The nanobody covered the exposed face of a β-sheet on a BolA family transcriptional regulator from a Marinimicrobia bacterium. Small and nonpolar side chains lined the middle of this surface, with charged groups around the rim, a helix on one side and an asparagine-rich stretch on the other.

The target sequence: MISEIEDLIKSKMNIVKISIADFSNNHKNHPGNSGGGHYQAVIISDDFKGLSLLERHKKIYSILGDLMQNEIHAFSMKTYTSDEFKNLDAQN

The starting nanobody: EVQLVESGGGLVQPGRSLTLSCAASGFISSFNILGWYRQAPGKQRELVAAIIGDFAGYADSVKGRFTISRDNAKNSIYLQMNSLRPEDTALYYCAASDFSTRKSYWGQGTQVTVSS

All structures and binding outcomes here were computed, not measured. Residues are numbered sequentially along each chain, without an antibody scheme. Each round was built on, and compared with, the best design so far, called the baseline.

## Round 1: D54I

D54I, in CDR2, left predicted binding about the same. The aspartate had rested against target F85, near the like charge of D89. Isoleucine removed that pairing and touched target F85, L88 and D89, but the apparently better match brought no clear gain and was not kept.

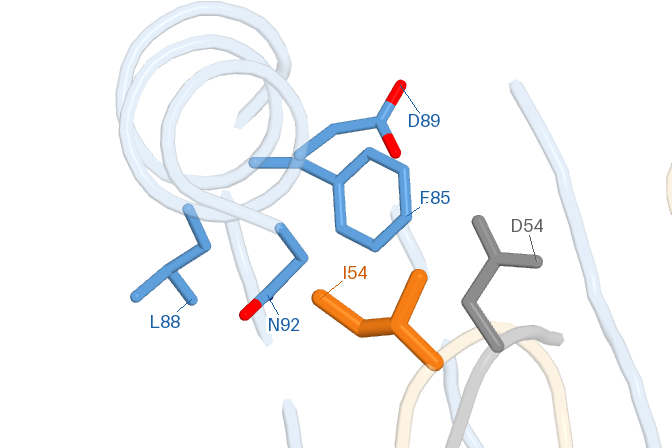
D54I beside target F85, L88 and D89, with the old side chain gray, the new one orange and target residues blue. These views use one predicted model apiece and draw its polar contacts as dashes; only those that persist from model to model count as bonds in the text.

## Round 2: I52L and D54R

Combining I52L with D54R weakened predicted binding. Binder I52 had sat mid-sheet, on target residues including S19, A21 and V42. The variant could not be placed reliably, so its contacts offered no explanation.

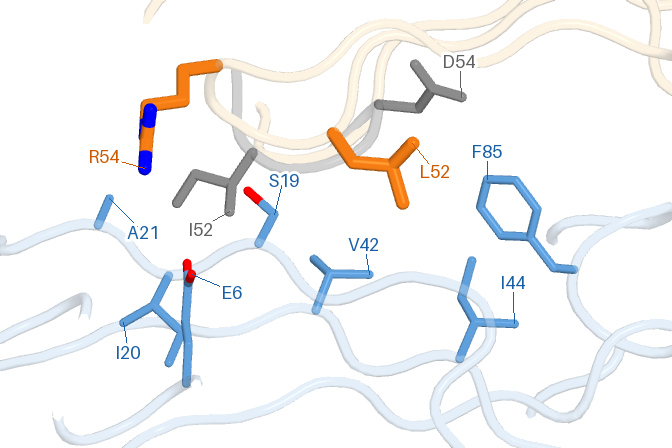
I52L and D54R with target S19, A21, V42 and F85.

## Round 3: I33P

The predicted effect of I33P, in CDR1, was neutral. Isoleucine had lain against target S19 and A21, whereas proline only grazed S19. The nanobody shifted, its S30 hydrogen-bonding to target D89 and its F31 meeting target K17 and I18, which may have offset the losses. The baseline stayed.

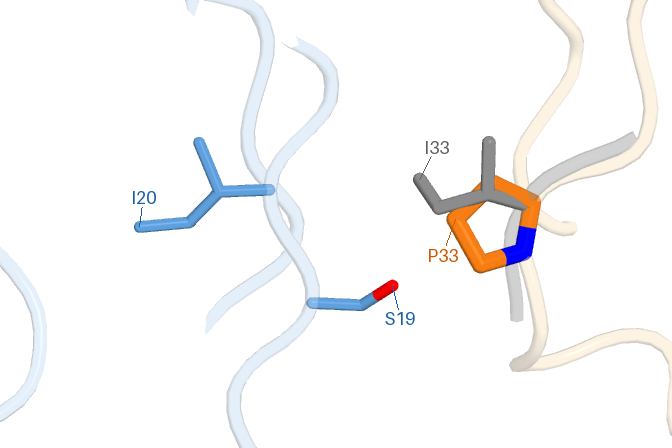
I33P near target S19 and I20, with the old binder laid onto the new pose.

## Round 4: G53L

G53L, in CDR2, made predicted binding stronger and became the baseline. Glycine, lacking a side chain, had only skimmed the surface, while leucine settled against target K17, I18, S19 and V42. Filling that space with nonpolar atoms probably outweighed the contacts lost by its binder neighbors I52 and D54.

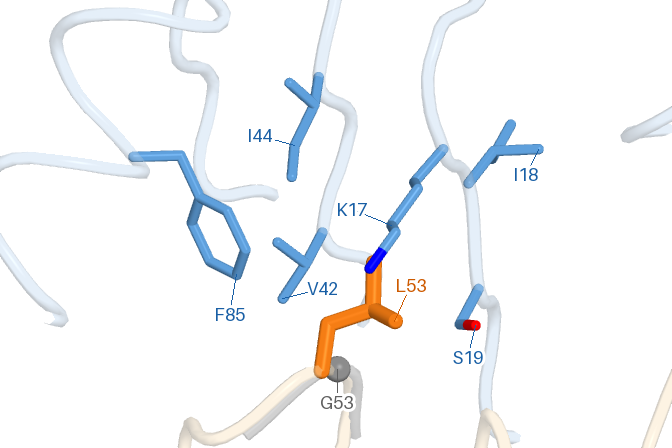
G53L among target K17, I18, S19 and V42.

## Round 5: A59K and R102Y

Together, A59K and R102Y were computed to be unfavorable. Alanine had nestled against target F23 and N26, which lysine merely brushed, and tyrosine lost the arginine's faint contact with target S3 and D7. The pose also moved, breaking a backbone hydrogen bond between binder L47 and target N26. Neither substitution could be blamed alone.

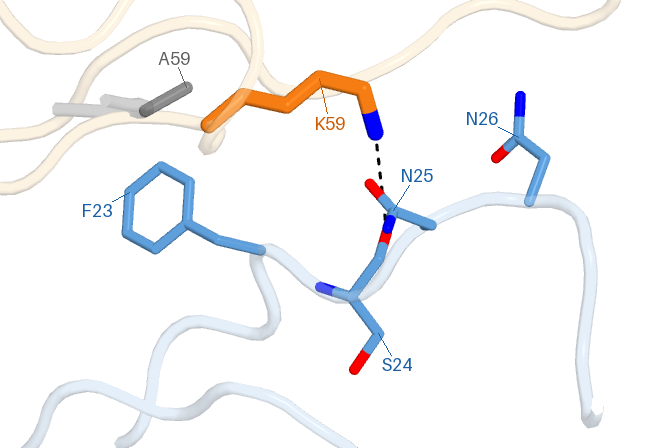
A59K beside target F23, S24, N25 and N26.

## Round 6: N32S and F99L

Predicted binding hardly changed with N32S and F99L, and neither was kept. Binder position 32 grazed target S19 before and after, while position 99, in CDR3, traded a light touch on target E6 for one on I18. There was probably little to lose in such loose contacts.

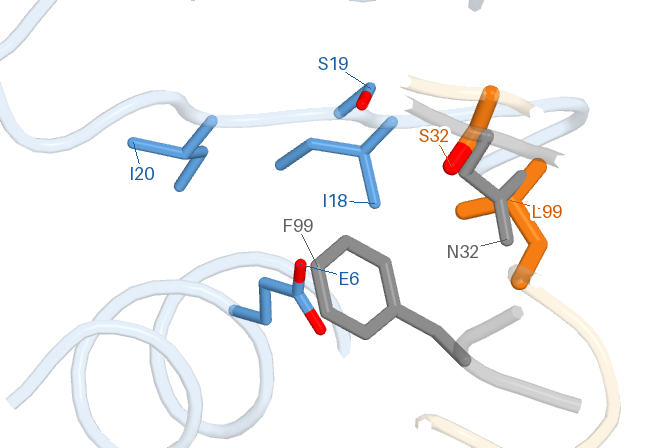
F99L and N32S near target E6, I18 and S19.

## Round 7: L53F

The L53F variant was predicted to bind worse. Phenylalanine retained all of leucine's partners and added target I44 and F85, so lost contacts were not the explanation. A rigid ring may have fitted this space less comfortably than the smaller leucine.

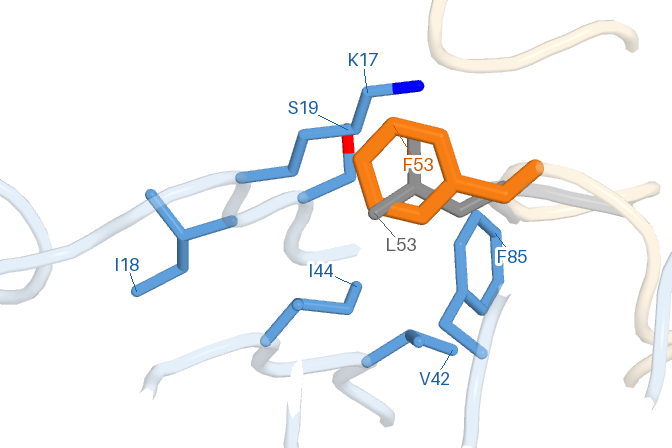
L53F with target K17, S19, V42, I44 and F85.

## Round 8: I33R and F55I

I33R with F55I had a strongly negative predicted effect. Binder I33 had covered target S19, I20 and A21, and F55 had reached from target V42 to L88. No dependable pose emerged for the variant. Burying a long, charged arginine on the sheet was a plausible cause, though it was not tested alone.

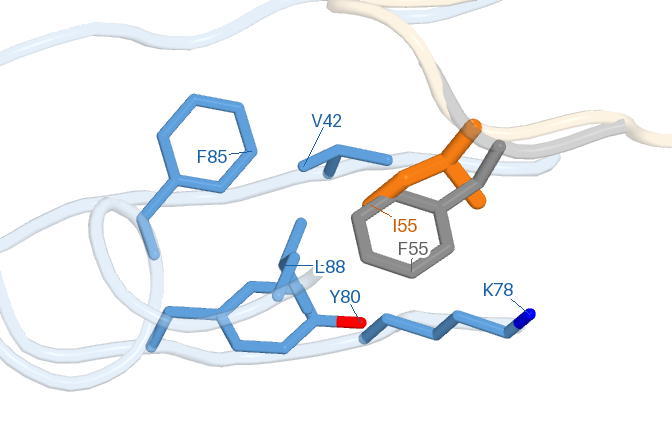
F55I among target V42, K78, Y80, F85 and L88.

## Round 9: A50W

Predicted binding was far weaker with A50W. This CDR2 alanine had only just reached target F23, and the tryptophan variant had no trustworthy placement. Light contact need not mean spare room, and the large ring probably did not fit.

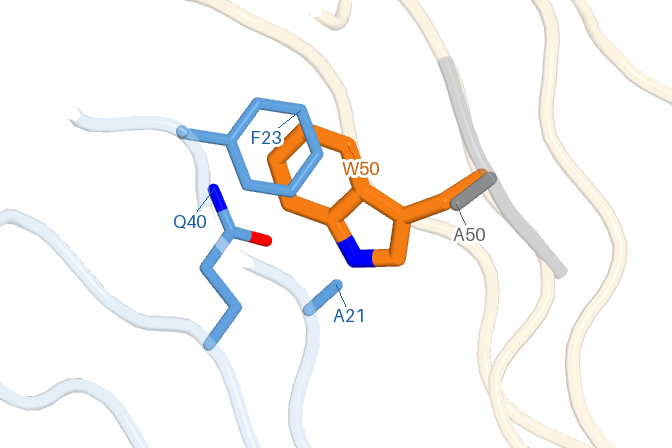
A50W near target A21, F23 and Q40, with the variant laid onto the earlier design's pose.

## Round 10: I52L and F55I

Pairing I52L with F55I was computed to be neutral, leaving the baseline in place. Leucine held target S19, A21 and V42 while exchanging Q40 for I20. Isoleucine at 55 kept target V42, K78 and Y80 but gave up F85 and L88, suggesting that the ring's reach to the helix was dispensable.

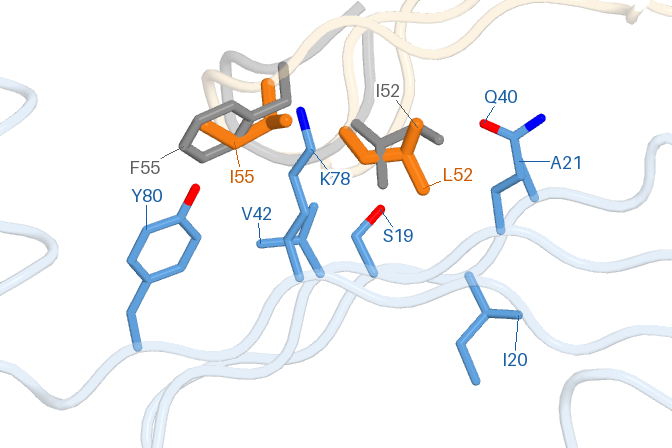
I52L and F55I with target S19, A21, V42, K78 and Y80.

## Round 11: L53S and G57K

L53S plus G57K was predicted to bind much worse. Serine removed the nonpolar bulk that had covered target K17, I18, S19 and V42, while lysine added a long chain where glycine had lain close to target F23 and Q40. Either could have hurt, and the modelled complex was too uncertain to say which.

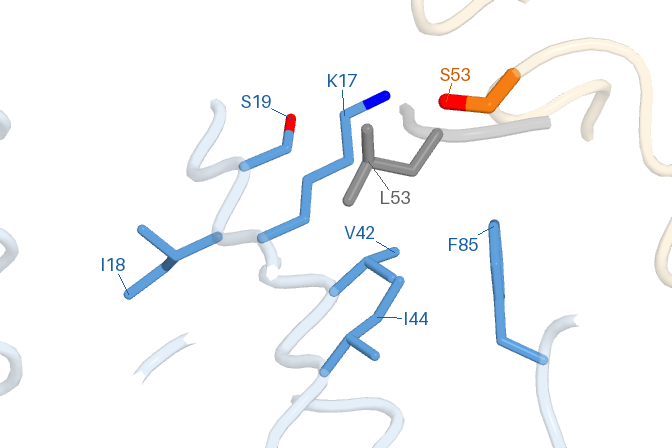
L53S beside target K17, I18, S19 and V42.

## Round 12: F55I and F99D

The predicted effect of F55I with F99D was positive, and both entered the baseline. Isoleucine retained only target V42 and Y80 from the ring's wider footprint, and aspartate, like the phenylalanine before it, just brushed target S19. These contacts did not explain the gain, and neither substitution was isolated.

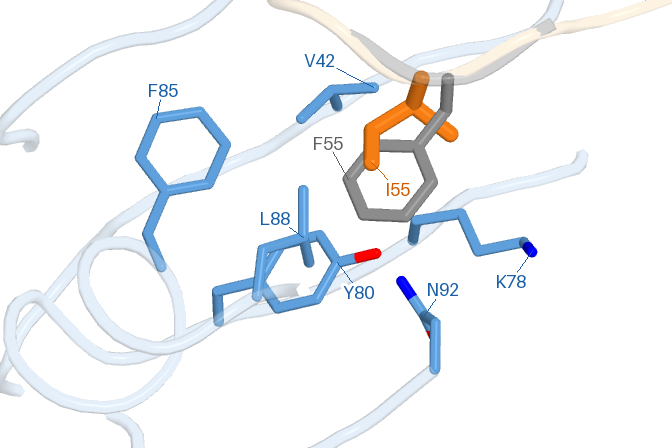
F55I near target V42, K78, Y80, F85 and L88.

## Round 13: I33F and I55V

I33F and I55V gave weaker predicted binding. Phenylalanine stayed on target A21 but lost S19, whereas valine held target V42 and Y80 and added K78. That made the bulky ring at 33 the likelier culprit, without proving it.

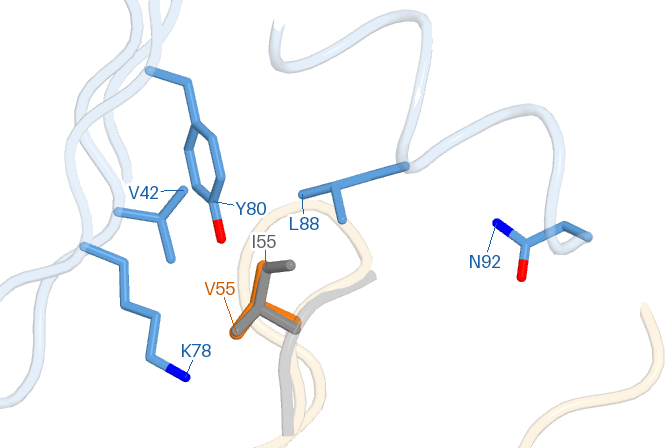
I55V with target V42, K78 and Y80.

## Round 14: L53R and R102N

L53R with R102N was computed to be highly unfavorable. Arginine at 53 gained a hydrogen bond to target S19, but lost leucine's contact with I18 and brought a positive charge close to target K17. Asparagine at 102 gave up only a faint touch on target S3, so repulsion at 53 seemed the more probable cause.

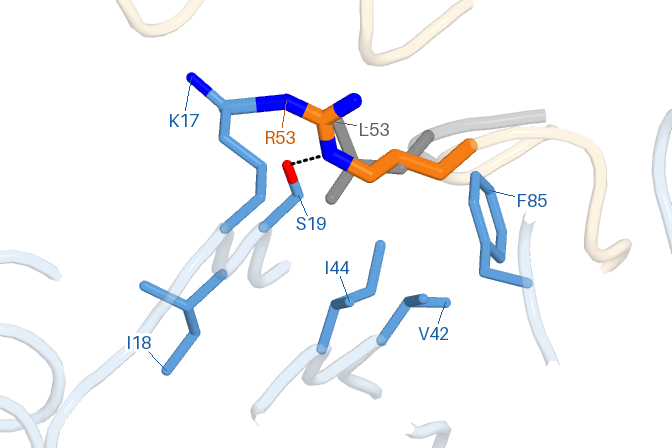
L53R among target K17, I18, S19, V42 and F85.

## Round 15: I52D and A59H

With I52D and A59H, predicted binding became far weaker. Isoleucine had covered target S19, A21, Q40 and V42, and alanine had touched target F23. The variant yielded no reliable pose. Stripping water from an aspartate mid-interface was probably costly, although histidine may have contributed.

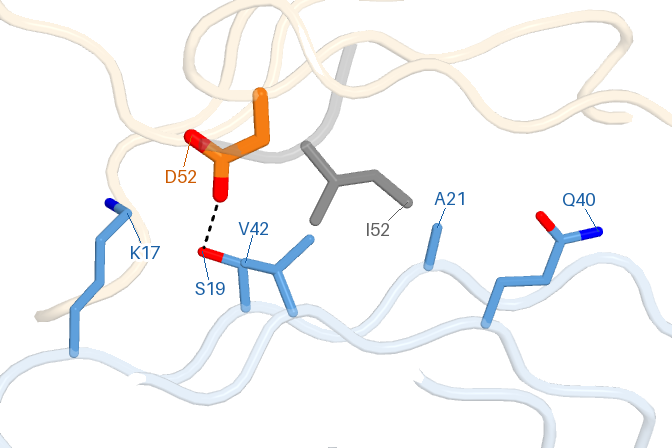
I52D beside target S19, A21, Q40 and V42.

## Round 16: N32D and D54I

The variant carrying N32D and D54I was predicted to bind better and became the baseline. Binder position 32 exchanged a hydrogen bond to target S19 for a salt bridge with K17. Position 54 went from grazing target F85 to lying against F85, L88 and D89. D54I alone had been neutral in round 1, hinting that the salt bridge mattered, but the baseline had changed since then.

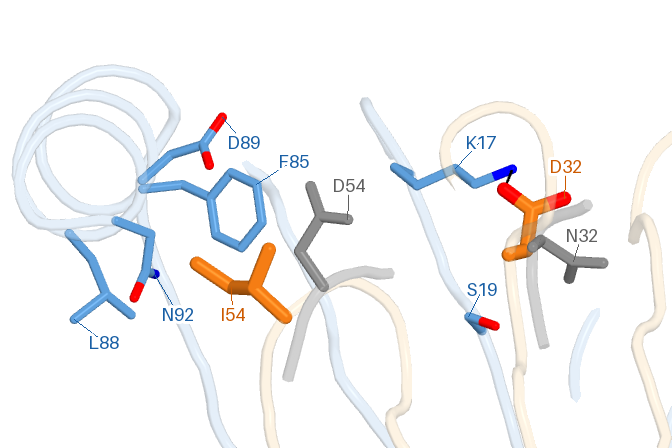
D54I and N32D with target K17, S19, F85, L88 and D89.

## Round 17: I55V and Y58V

I55V with Y58V made no real difference to predicted binding and was not retained. Valine at 55 met the same target residues as isoleucine: V42, K78 and Y80. Position 58 kept its backbone hydrogen bond to target Q40, which evidently did not require the tyrosine ring.

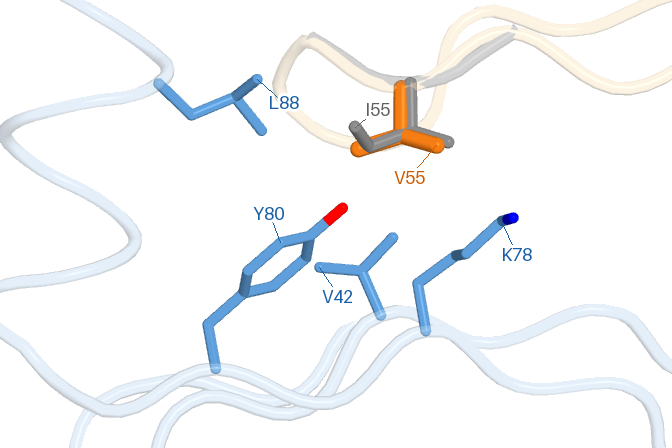
I55V near target V42, K78, Y80 and L88.

## Round 18: I52S

On its own, I52S had a large negative predicted effect. Isoleucine had pressed against target S19, A21, Q40 and V42, but serine scarcely reached S19 and V42, and neighboring binder L53 lost its hold on both. A new salt bridge from binder R102 to target D7 did not compensate, suggesting that nonpolar bulk at 52 anchored the loop.

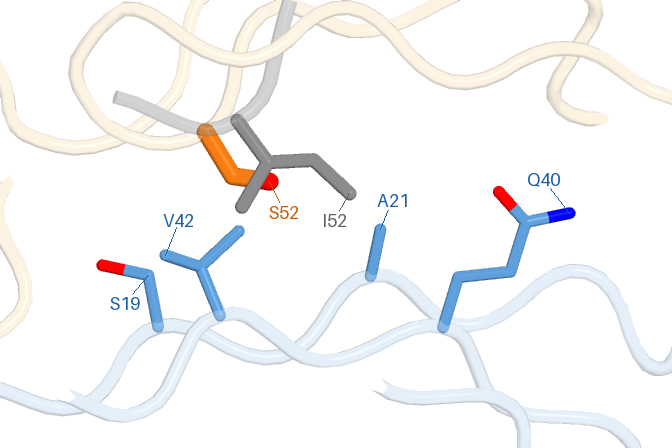
I52S among target S19, A21, Q40 and V42.

## Round 19: A59K

A59K alone was predicted to bind about as well as the baseline and was not adopted. Lysine kept alanine's contact with target F23, lost N26 and hydrogen-bonded to N25. Meanwhile, binder framework residues R45 and E46 lost their contacts with that asparagine stretch, perhaps making for an even trade.

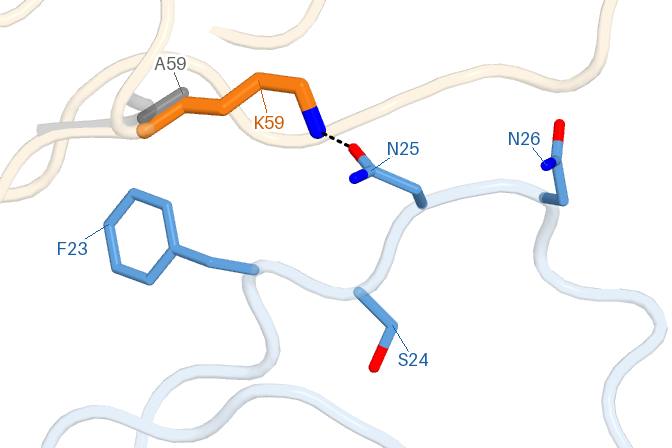
A59K with target F23, N25 and N26.

## What the predictions favored

The best design was the round 16 baseline, carrying N32D, G53L, D54I, F55I and F99D. Its predicted binding was far stronger than that of the start, and its interface was modelled with confidence.

Its sequence: EVQLVESGGGLVQPGRSLTLSCAASGFISSFDILGWYRQAPGKQRELVAAIILIIAGYADSVKGRFTISRDNAKNSIYLQMNSLRPEDTALYYCAASDDSTRKSYWGQGTQVTVSS

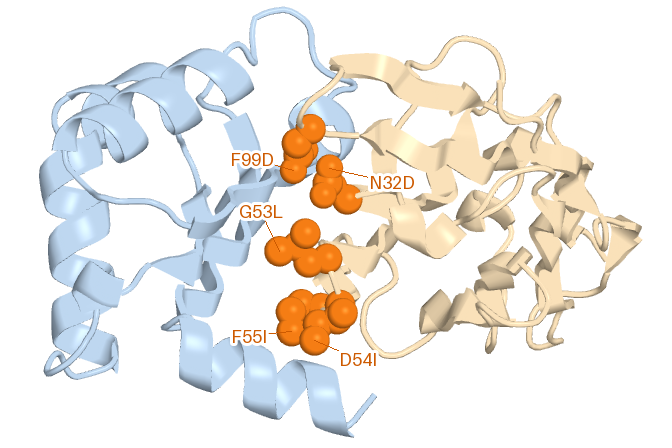
The whole final complex, with the target pale blue, the binder pale orange and side chains that differ from the start as orange spheres.

The predictions favored a run of medium-sized nonpolar side chains in CDR2. Binder I52 and L53, over target S19 and V42, had the clearest support from single substitutions. Beside them, I54 lay against the target helix, I55 covered target V42, K78 and Y80 without needing a ring, and CDR1's I33 rested on target A21.

At the rim, the favored design offered negative charge to target K17. Binder D32 and D99 both formed salt bridges with it in the final model, although D99 also sat near the like charge of target E6, and each had arrived with another substitution. Binder R45, L47 and Y58 supplied backbone hydrogen bonds, while L47 and A59 met target F23.

The predictions argued against a small polar residue at binder position 52, tryptophan at 50 and phenylalanine at 53. Less certainly, paired substitutions warned against charge at 52, serine or arginine at 53, lysine at 57 and bulky residues at 33. Overall, they favored snug aliphatic packing in the center and complementary charge at the edge.